User: The target is a SnoaL-like domain-containing protein from Actinomycetes: MTDSALLASLLERVQLLEDKAAIHEVLTAYGPAVDAGDAEAVGELWAEDAVYDVDIRLMEGRDAIMKMVRTRPHQDYIEEGCGHLLDPVHIRVDGDTAVATCHSLLLRRNADSDSFRVWRVSANRFELARIDGSWKIVRRTSRLLDGSTAARDLLASARR
The starting binder is a nanobody: QVQLVESGGGLVQAGGSLRLSCAASRRTSLFGGMAWFRQAPGKEREFVAKISWSDGSTTYGDSVKGRFTISRDKGKNTVYLQMDSLKPEDTAVYYCAALAWESDGNDEEYFDYWGQGTQVTVSS

Predicted structure:
């Protein structure tokens, strides 16, 4: 292997590690931003024409996703107490695109007690792209893990 | 695509009973809740009853409280409205509606999905 070929190989490996780290930062920022009600911070994570597909709900475009943050019922969840948590993500990078999979939990505070309930457990698949030097979410698909095959198939898609 | 289909409407004498059904094309676990609304001729659409999935709670409009009962059948993707002690003023088109997300509000603006409606006529 020539010194030029070795250098090119090392740069490729570094780029991969940097890309995975950047994608991890984008995905882990979502929960805190959405729970803080910070629609601008949420919007920065998504491509302008991104799609957020949540079971029976479809949000087309960054503006629709930001509107979800600003409006009911999300504002009701924040006021009552909630958490949008992701577990550790599995990330696969292919050049300027990437796929990530994980679970998500939606926790809600019980109004008459000091406890929280786990209301929803969902499978998530993120499709990301490098846009103008930054990683952005292009599509997020979320499916409720209520025993249906749709959610399990979504998690299984990580191996492909 | 979510579709809601009401059934069980018809003609009934005052004091009688009727049971409406709303079949959803998707699992009801995917919604925040489901509700019934009604619209009498020449009047605005009125909230009748709501059931929430997160805690199973129910809410009723004042004019039907004590007479109507909303319930669900998890296995059949179906919500019911049991209407007892019917009055002529209950005559209306009854609509099934579903919330995409749970909400404490009963305003029709919170409901993302609507059925075509079923006619209920209560004769005096």
């Amino acid at each position: 292997m020539t010194d030029s070929a070795l250098l090119a190989s090392l740069l490729e490996r570094v780029q991969l590690l940097e890309d995975k780290a950047a994608i991890h930062e984008v995905l882990t920022a979502y929960g805190p931003a959405v729970d803080a009600g910070d629609a601008e911070a949420v919007g920065e994570l998504w491509a302008e024409d991104a799609v957020y597909d949540v079971d029976i709900r479809l949000m087309e475009g960054r503006d629709a996703i930001m509107k979800m943050v600003r409006t009911r019922p999300h504002q009701d969840y924040i006021e009552e107490g909630c958490g949008h948590l992701l577990d550790p993500v599995h990330i696969r990078v292919d050049g300027d695109t990437a796929v990530a999979t994980c679970h998500s939990l939606l926790l809600r505070r019980n109004a008459d007690s000091d406890s929280f309930r786990v209301w929803r457990v969902s499978a998530n698949r993120f499709e990301l792209a490098r846009i103008d030097g930054s990683w952005k979410i292009v599509r997020r698909t979320s499916r409720l893990l209520d025993g249906s095959t749709a959610a399990r198939d979504l998690l299984a898609s990580a191996r492909r | 695509q979510v579709q809601l289909v009401e059934s069980g409407g018809g003609l009934v004498q005052a004091g009688g009973s009727l049971r409406l059904s709303c079949a959803a094309s998707r699992r009801t676990s995917l919604f925040g809740g489901m509700a019934w609304f009604r619209q009498a001729p020449g009047k605005e659409r009125e909230f009748v009853a709501k059931i929430s999935w997160s805690d199973g709670s129910t809410t009723y409009g004042d004019s039907v409280k004590g007479r109507f009962t909303i319930s669900r059948d998890k296995g059949k993707n179906t919500v019911y409205l049991q209407m007892d002690s019917l009055k002529p003023e209950d005559t209306a088109v009854y609509y099934c509606a579903a919330l995409a997300w749970e909400s404490d509000g009963n305003d029709e603006e919170y409901f993302d999905y609507w059925g075509q409606g079923t006619q209920v006529t209560v004769s005096s």
Where do they meet?

Reply: The site includes the target's loop residues Asp55, Ile56, Arg72 and Asp146, strand residues Arg57, Arg108, Arg117 and Trp119, and helical Pro73 and Tyr77. Numbering is sequential along each chain, without an antibody scheme. All structures and binding outcomes here are computational estimates, and none has been measured. Each round edits the best design so far, the parent.

User: Do R27M, A100L and Y113F together favour or disfavour binding?

Reply: They are predicted to disfavour it strongly. In the parent, CDR1's Arg27 forms a salt bridge with target Asp146, while CDR3's Ala100 and Tyr113 meet target Arg57 and Ile56, respectively. Methionine lacks the charge, leucine adds bulk, and phenylalanine drops a hydroxyl. The variant has no reliable pose, so the cause is unclear.

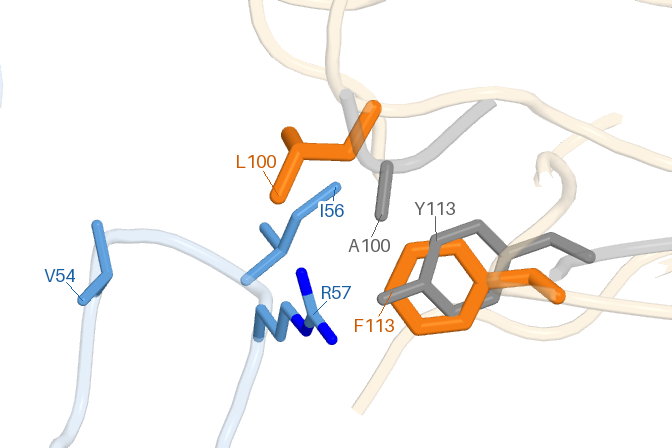
A100L and Y113F near target Ile56 and Arg57, with old side chains gray, new ones orange and target residues blue. Dashes in these pictures mark polar contacts in a single prediction; a bond that most other predictions lack is treated as absent in the text.

User: Is binding preserved, improved or reduced following F31S, Y110F and Y113F?

Reply: Greatly reduced, in the prediction. The parent's Phe31 in CDR1 rests against target Ile56, and Tyr110 in CDR3 against target Arg72. Serine may leave that isoleucine poorly covered, but the variant's placement is too uncertain to tell.

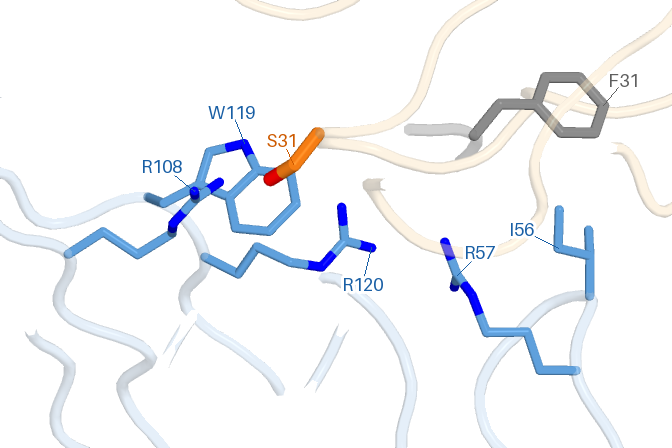
F31S, laid onto the parent's pose, near target Ile56 and Arg57.

User: Are R26S, F31L and A100Y predicted to strengthen or weaken binding?

Reply: To weaken it. The binder's Arg26, in CDR1, and Phe31 both touch target Ile56, and both shrink. Tyrosine might also crowd the spot where the binder's Ala100 hydrogen-bonds through backbone to target Arg57. No dependable pose confirms either idea.

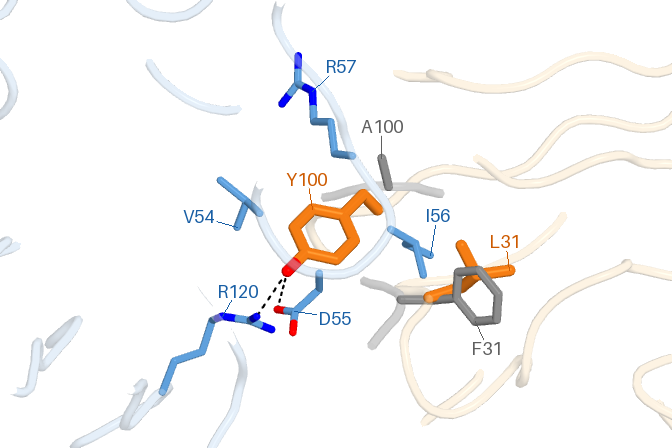
A100Y and F31L near target Ile56 and Arg57.

User: Rank R27K, F31Y and S103D against the parent: which binds more strongly?

Reply: The parent, by a wide predicted margin. Lysine keeps the charge facing target Asp146 but changes its geometry, and tyrosine adds polarity beside target Ile56. CDR3's Ser103 grazes target Asp76, which could repel an aspartate. These remain guesses, since the variant cannot be placed confidently.

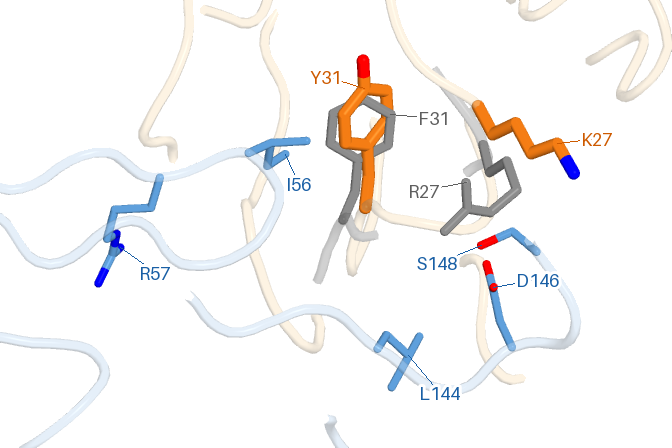
R27K and F31Y near target Ile56 and Asp146.

User: Do A100V and Y110D favour or disfavour binding?

Reply: The prediction disfavours them, and leaves the pose unresolved. Aspartate might seem a match for target Arg72, but it removes the ring lying against that arginine. Valine adds a branch beside target Arg57. Either could be responsible.

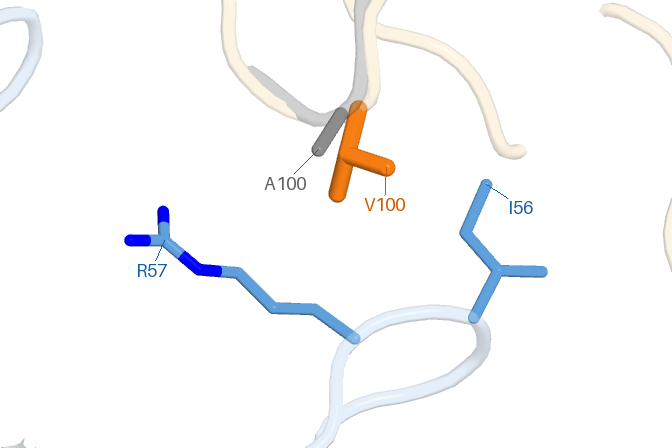
A100V near target Ile56 and Arg57.

User: What happens to binding following L30Y and W101F?

Reply: It is predicted to fall sharply. CDR1's Leu30 nestles against target Asp55, Ile56 and Leu144, and CDR3's Trp101 covers target Val54, Arg57 and Pro73. Enlarging one and shrinking the other may spoil the fit, though no trustworthy pose emerges.

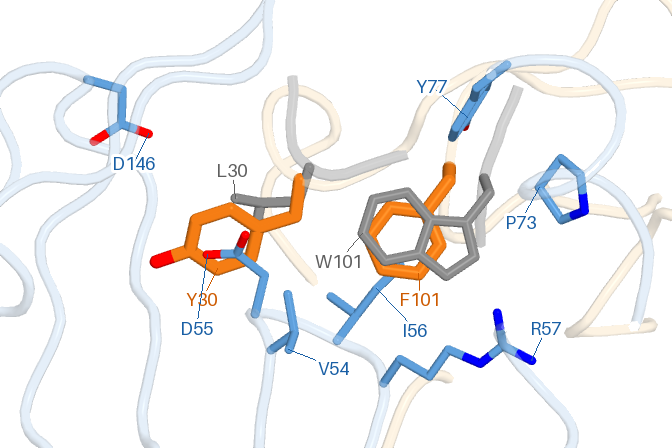
L30Y and W101F near target Ile56, Arg57 and Pro73.

User: Should A100E and Y113L strengthen or weaken binding?

Reply: They are expected to weaken it. Glutamate could in principle pair with target Arg57, while leucine gives up Tyr113's ring and hydrogen bond at target Ile56. The new contacts are uncertain. Every larger replacement for the binder's Ala100 has accompanied a loss, suggesting limited room, although none is tested alone.

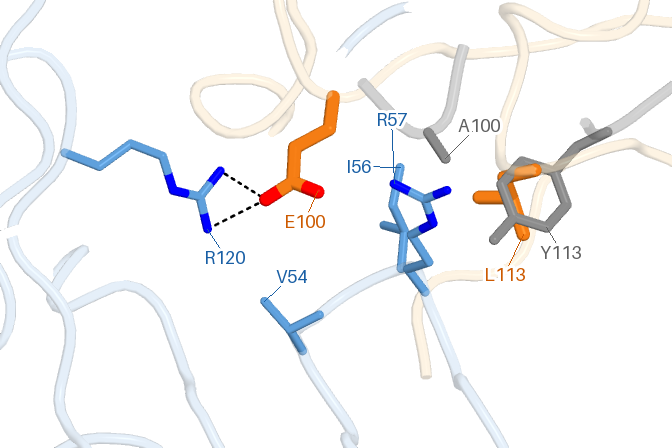
A100E and Y113L near target Ile56 and Arg57.

User: Which ranks higher, the parent or S29Y with Y113K?

Reply: The parent is predicted to bind far more strongly. Its Ser29 in CDR1 hydrogen-bonds to target Asp146 and, through backbone, Arg120. Tyrosine may be too large there, and lysine is a poor chemical match for target Ile56. The variant finds no convincing pose.

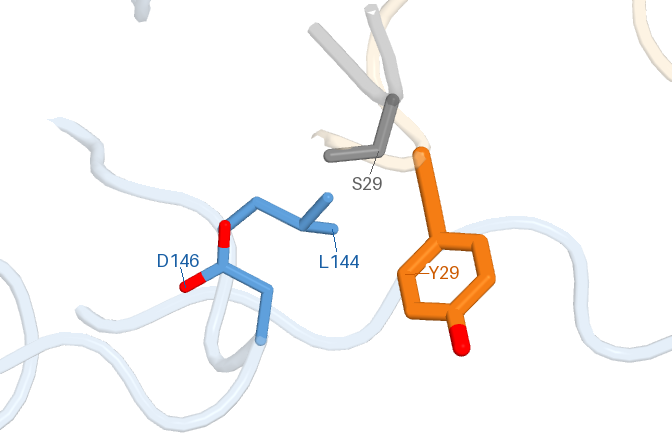
S29Y near target Leu144 and Asp146.

User: Do R26Q and S103F favour or disfavour binding?

Reply: They favour it in the prediction, and this becomes the parent. The binder's Gln26 keeps arginine's contact with target Ile56. Where Ser103 only brushed target Asp76, Phe103 lies against target Arg72 and Pro73. Aromatic rings suit both proline and an arginine's long side chain, a plausible source of the gain, though the edits are not separated.

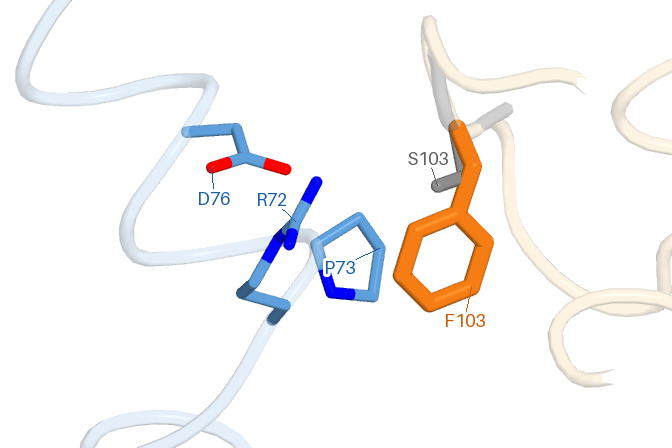
S103F near target Arg72, Pro73 and Asp76.

User: Is binding preserved, improved or reduced following L30V and E102G?

Reply: Predicted binding is greatly reduced. Valine shortens the side chain that reaches target Leu144. Glycine removes CDR3's Glu102 side chain, which pairs with target Arg108 and touches Trp119. Lacking a credible pose, the variant does not reveal whether these losses explain the drop.

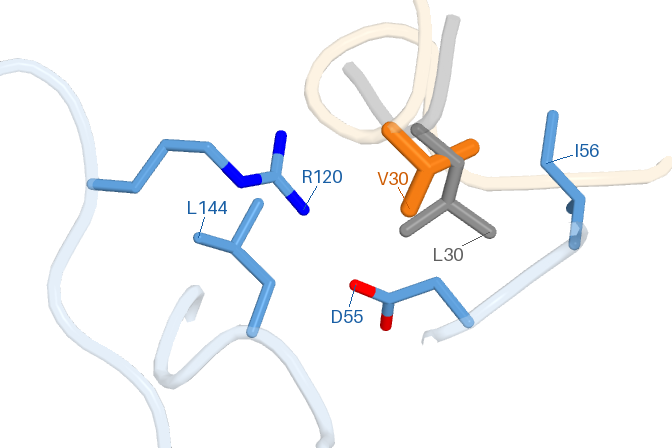
L30V near target Asp55, Ile56 and Leu144.

User: Are W53M and Y113F predicted to strengthen or weaken binding?

Reply: To strengthen it, and both carry forward. Neither tryptophan nor methionine at CDR2 position 53 makes steady target contact here. The binder's Tyr113 only skims target Ile56 in this parent, whereas Phe113 settles against it, a good nonpolar match. Y113F also appears in two losing rounds, so its effect may depend on the accompanying edits.

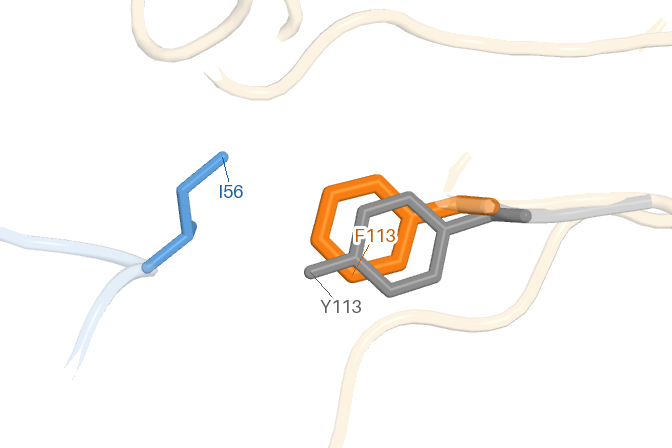
Y113F beside target Ile56.

User: How do S54A and W101Q rank against the parent?

Reply: The parent appears far stronger in the prediction. In CDR2, Ala54 still touches target Trp119 but loses serine's hydrogen bond to target Arg117. The binder's Gln101 keeps contact with target Arg57 and Pro73, adding a hydrogen bond to Arg57 and contact with Tyr77. Elsewhere, the binder's Phe103 reaches target Asp76, while Arg27 loses a hydrogen bond to target Ser148. The additions apparently cannot make up for the lost hydroxyl, the broad indole ring, or both.

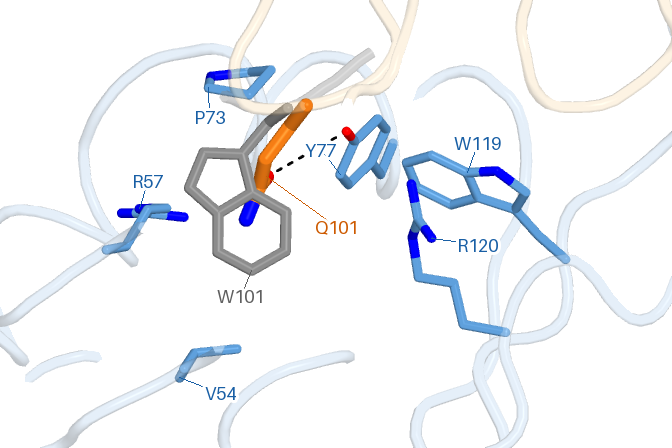
W101Q near target Arg57, Pro73 and Tyr77.

User: Do E102K and F113A favour or disfavour binding?

Reply: They heavily disfavour it, as modelled. The parent's Glu102 forms salt bridges with target Arg108 and Arg117, which would tend to repel lysine. Alanine removes the ring against target Ile56. Both are plausible costs, but the variant's pose is unreliable.

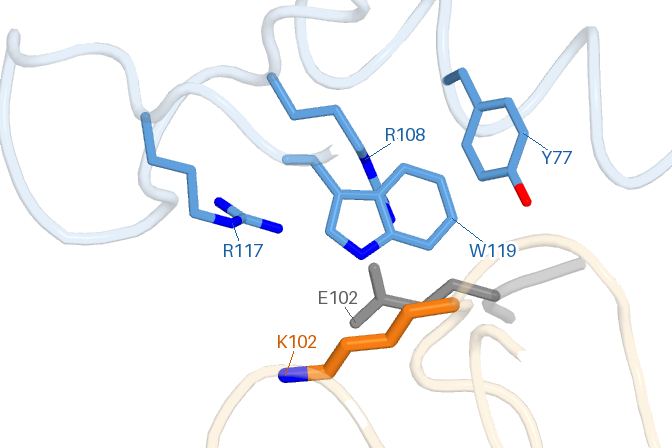
E102K near target Arg108, Arg117 and Trp119.

User: What happens to binding following L30V, S57D and E102G?

Reply: It is predicted to improve, making this the parent. The binder's Val30 keeps target Asp55 and Ile56 but lets go of Leu144. Gly102 retains the backbone hydrogen bond to target Tyr77, giving up the salt bridges and Trp119 contact. CDR2 gains hydrogen bonds: Met53 through backbone to target Trp119, and Ser54 to target Arg108 and, through backbone, Arg117. Removing glutamate may let that loop approach.

Yet L30V with E102G fared badly before, without W53M, Y113F or S57D, so context evidently matters. CDR2 position 57 has no steady target contact as serine or aspartate, leaving its role unexplained.

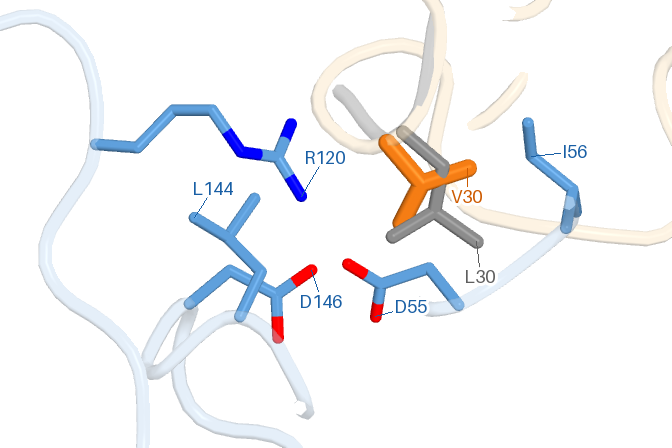
L30V near target Asp55, Ile56 and Leu144.

User: Should Q26K and T28V strengthen or weaken binding?

Reply: They are predicted to weaken it. The binder's Lys26 touches target Ile56 as glutamine does, and CDR1 position 28 has no lasting target contact either way. The contacts do not explain the loss.

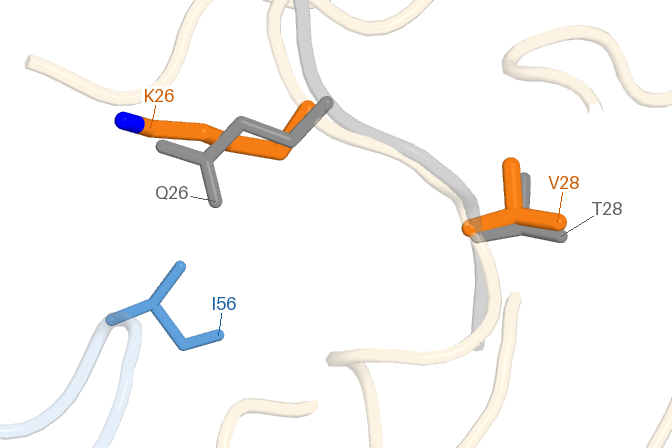
Q26K and T28V near target Ile56.

User: Rank G102E, F103Y and Y110H against the parent.

Reply: The parent leads by a large predicted margin. The binder's restored Glu102 touches target Tyr77 and Trp119 without regaining its salt bridges. Tyr103 loses phenylalanine's hold on target Arg72 and Pro73, and His110 scarcely reaches Arg72, to which Tyr110 hydrogen-bonds. The binder also loses Met53's bond to target Trp119, Ser54's to target Arg108, and Arg27's packing against target Asp146. That fits glutamate competing with CDR2, but no edit is isolated.

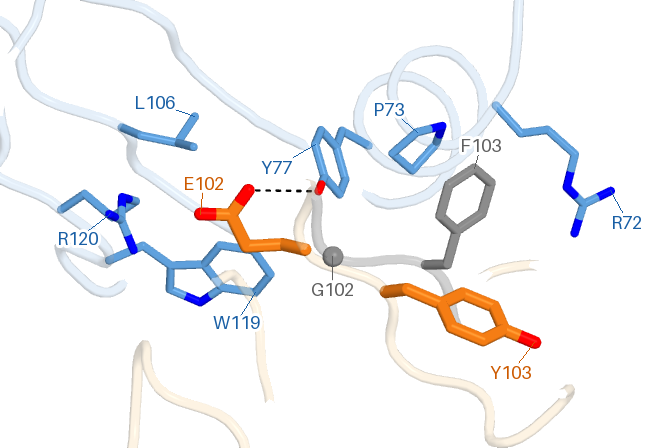
G102E and F103Y near target Arg72, Pro73, Tyr77 and Trp119.

User: Which design is best overall?

Reply: The one carrying R26Q, L30V, W53M, S57D, E102G, S103F and Y113F. It is predicted to bind far better than the start, with moderate confidence in its interface.

Its sequence is: QVQLVESGGGLVQAGGSLRLSCAASQRTSVFGGMAWFRQAPGKEREFVAKISMSDGDTTYGDSVKGRFTISRDKGKNTVYLQMDSLKPEDTAVYYCAALAWGFDGNDEEYFDFWGQGTQVTVSS

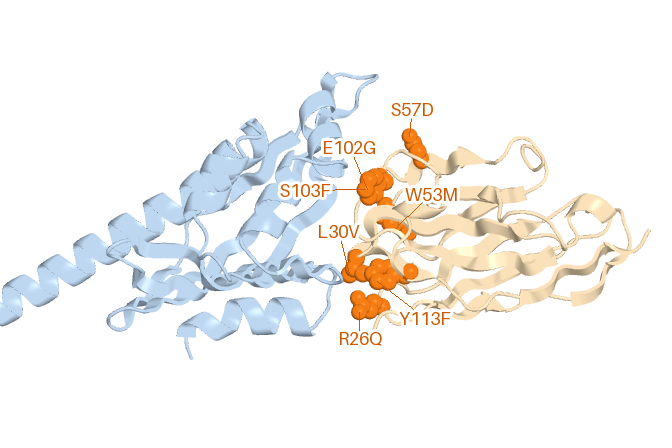
The whole final complex, with the target pale blue, the binder pale orange and changed side chains as orange spheres.

User: What does this target want from a binder?

Reply: The predictions favour largely nonpolar cover around target Ile56, supplied by the binder's Val2, Val30, Phe31 and Phe113, with Gln26 alongside. Target Arg57, Met59, Arg72 and Pro73 suit CDR3's aromatic rings: Trp101 and Phe103 for packing and Tyr110 for a hydrogen bond, with small Ala100 beside them.

Polar anchors come from the binder's Arg27 and Ser29 at target Asp146, and Ser54 at target Arg108 and Arg117. Binder position 102 bonds through backbone to target Tyr77, and glycine is favoured there only in the later background.

The predictions argue against bulk at binder positions 29, 30 and 100, lysine at 102, and giving up the rings at 31, 101, 110 or 113. Since edits always come in groups, these preferences are inferences about combinations.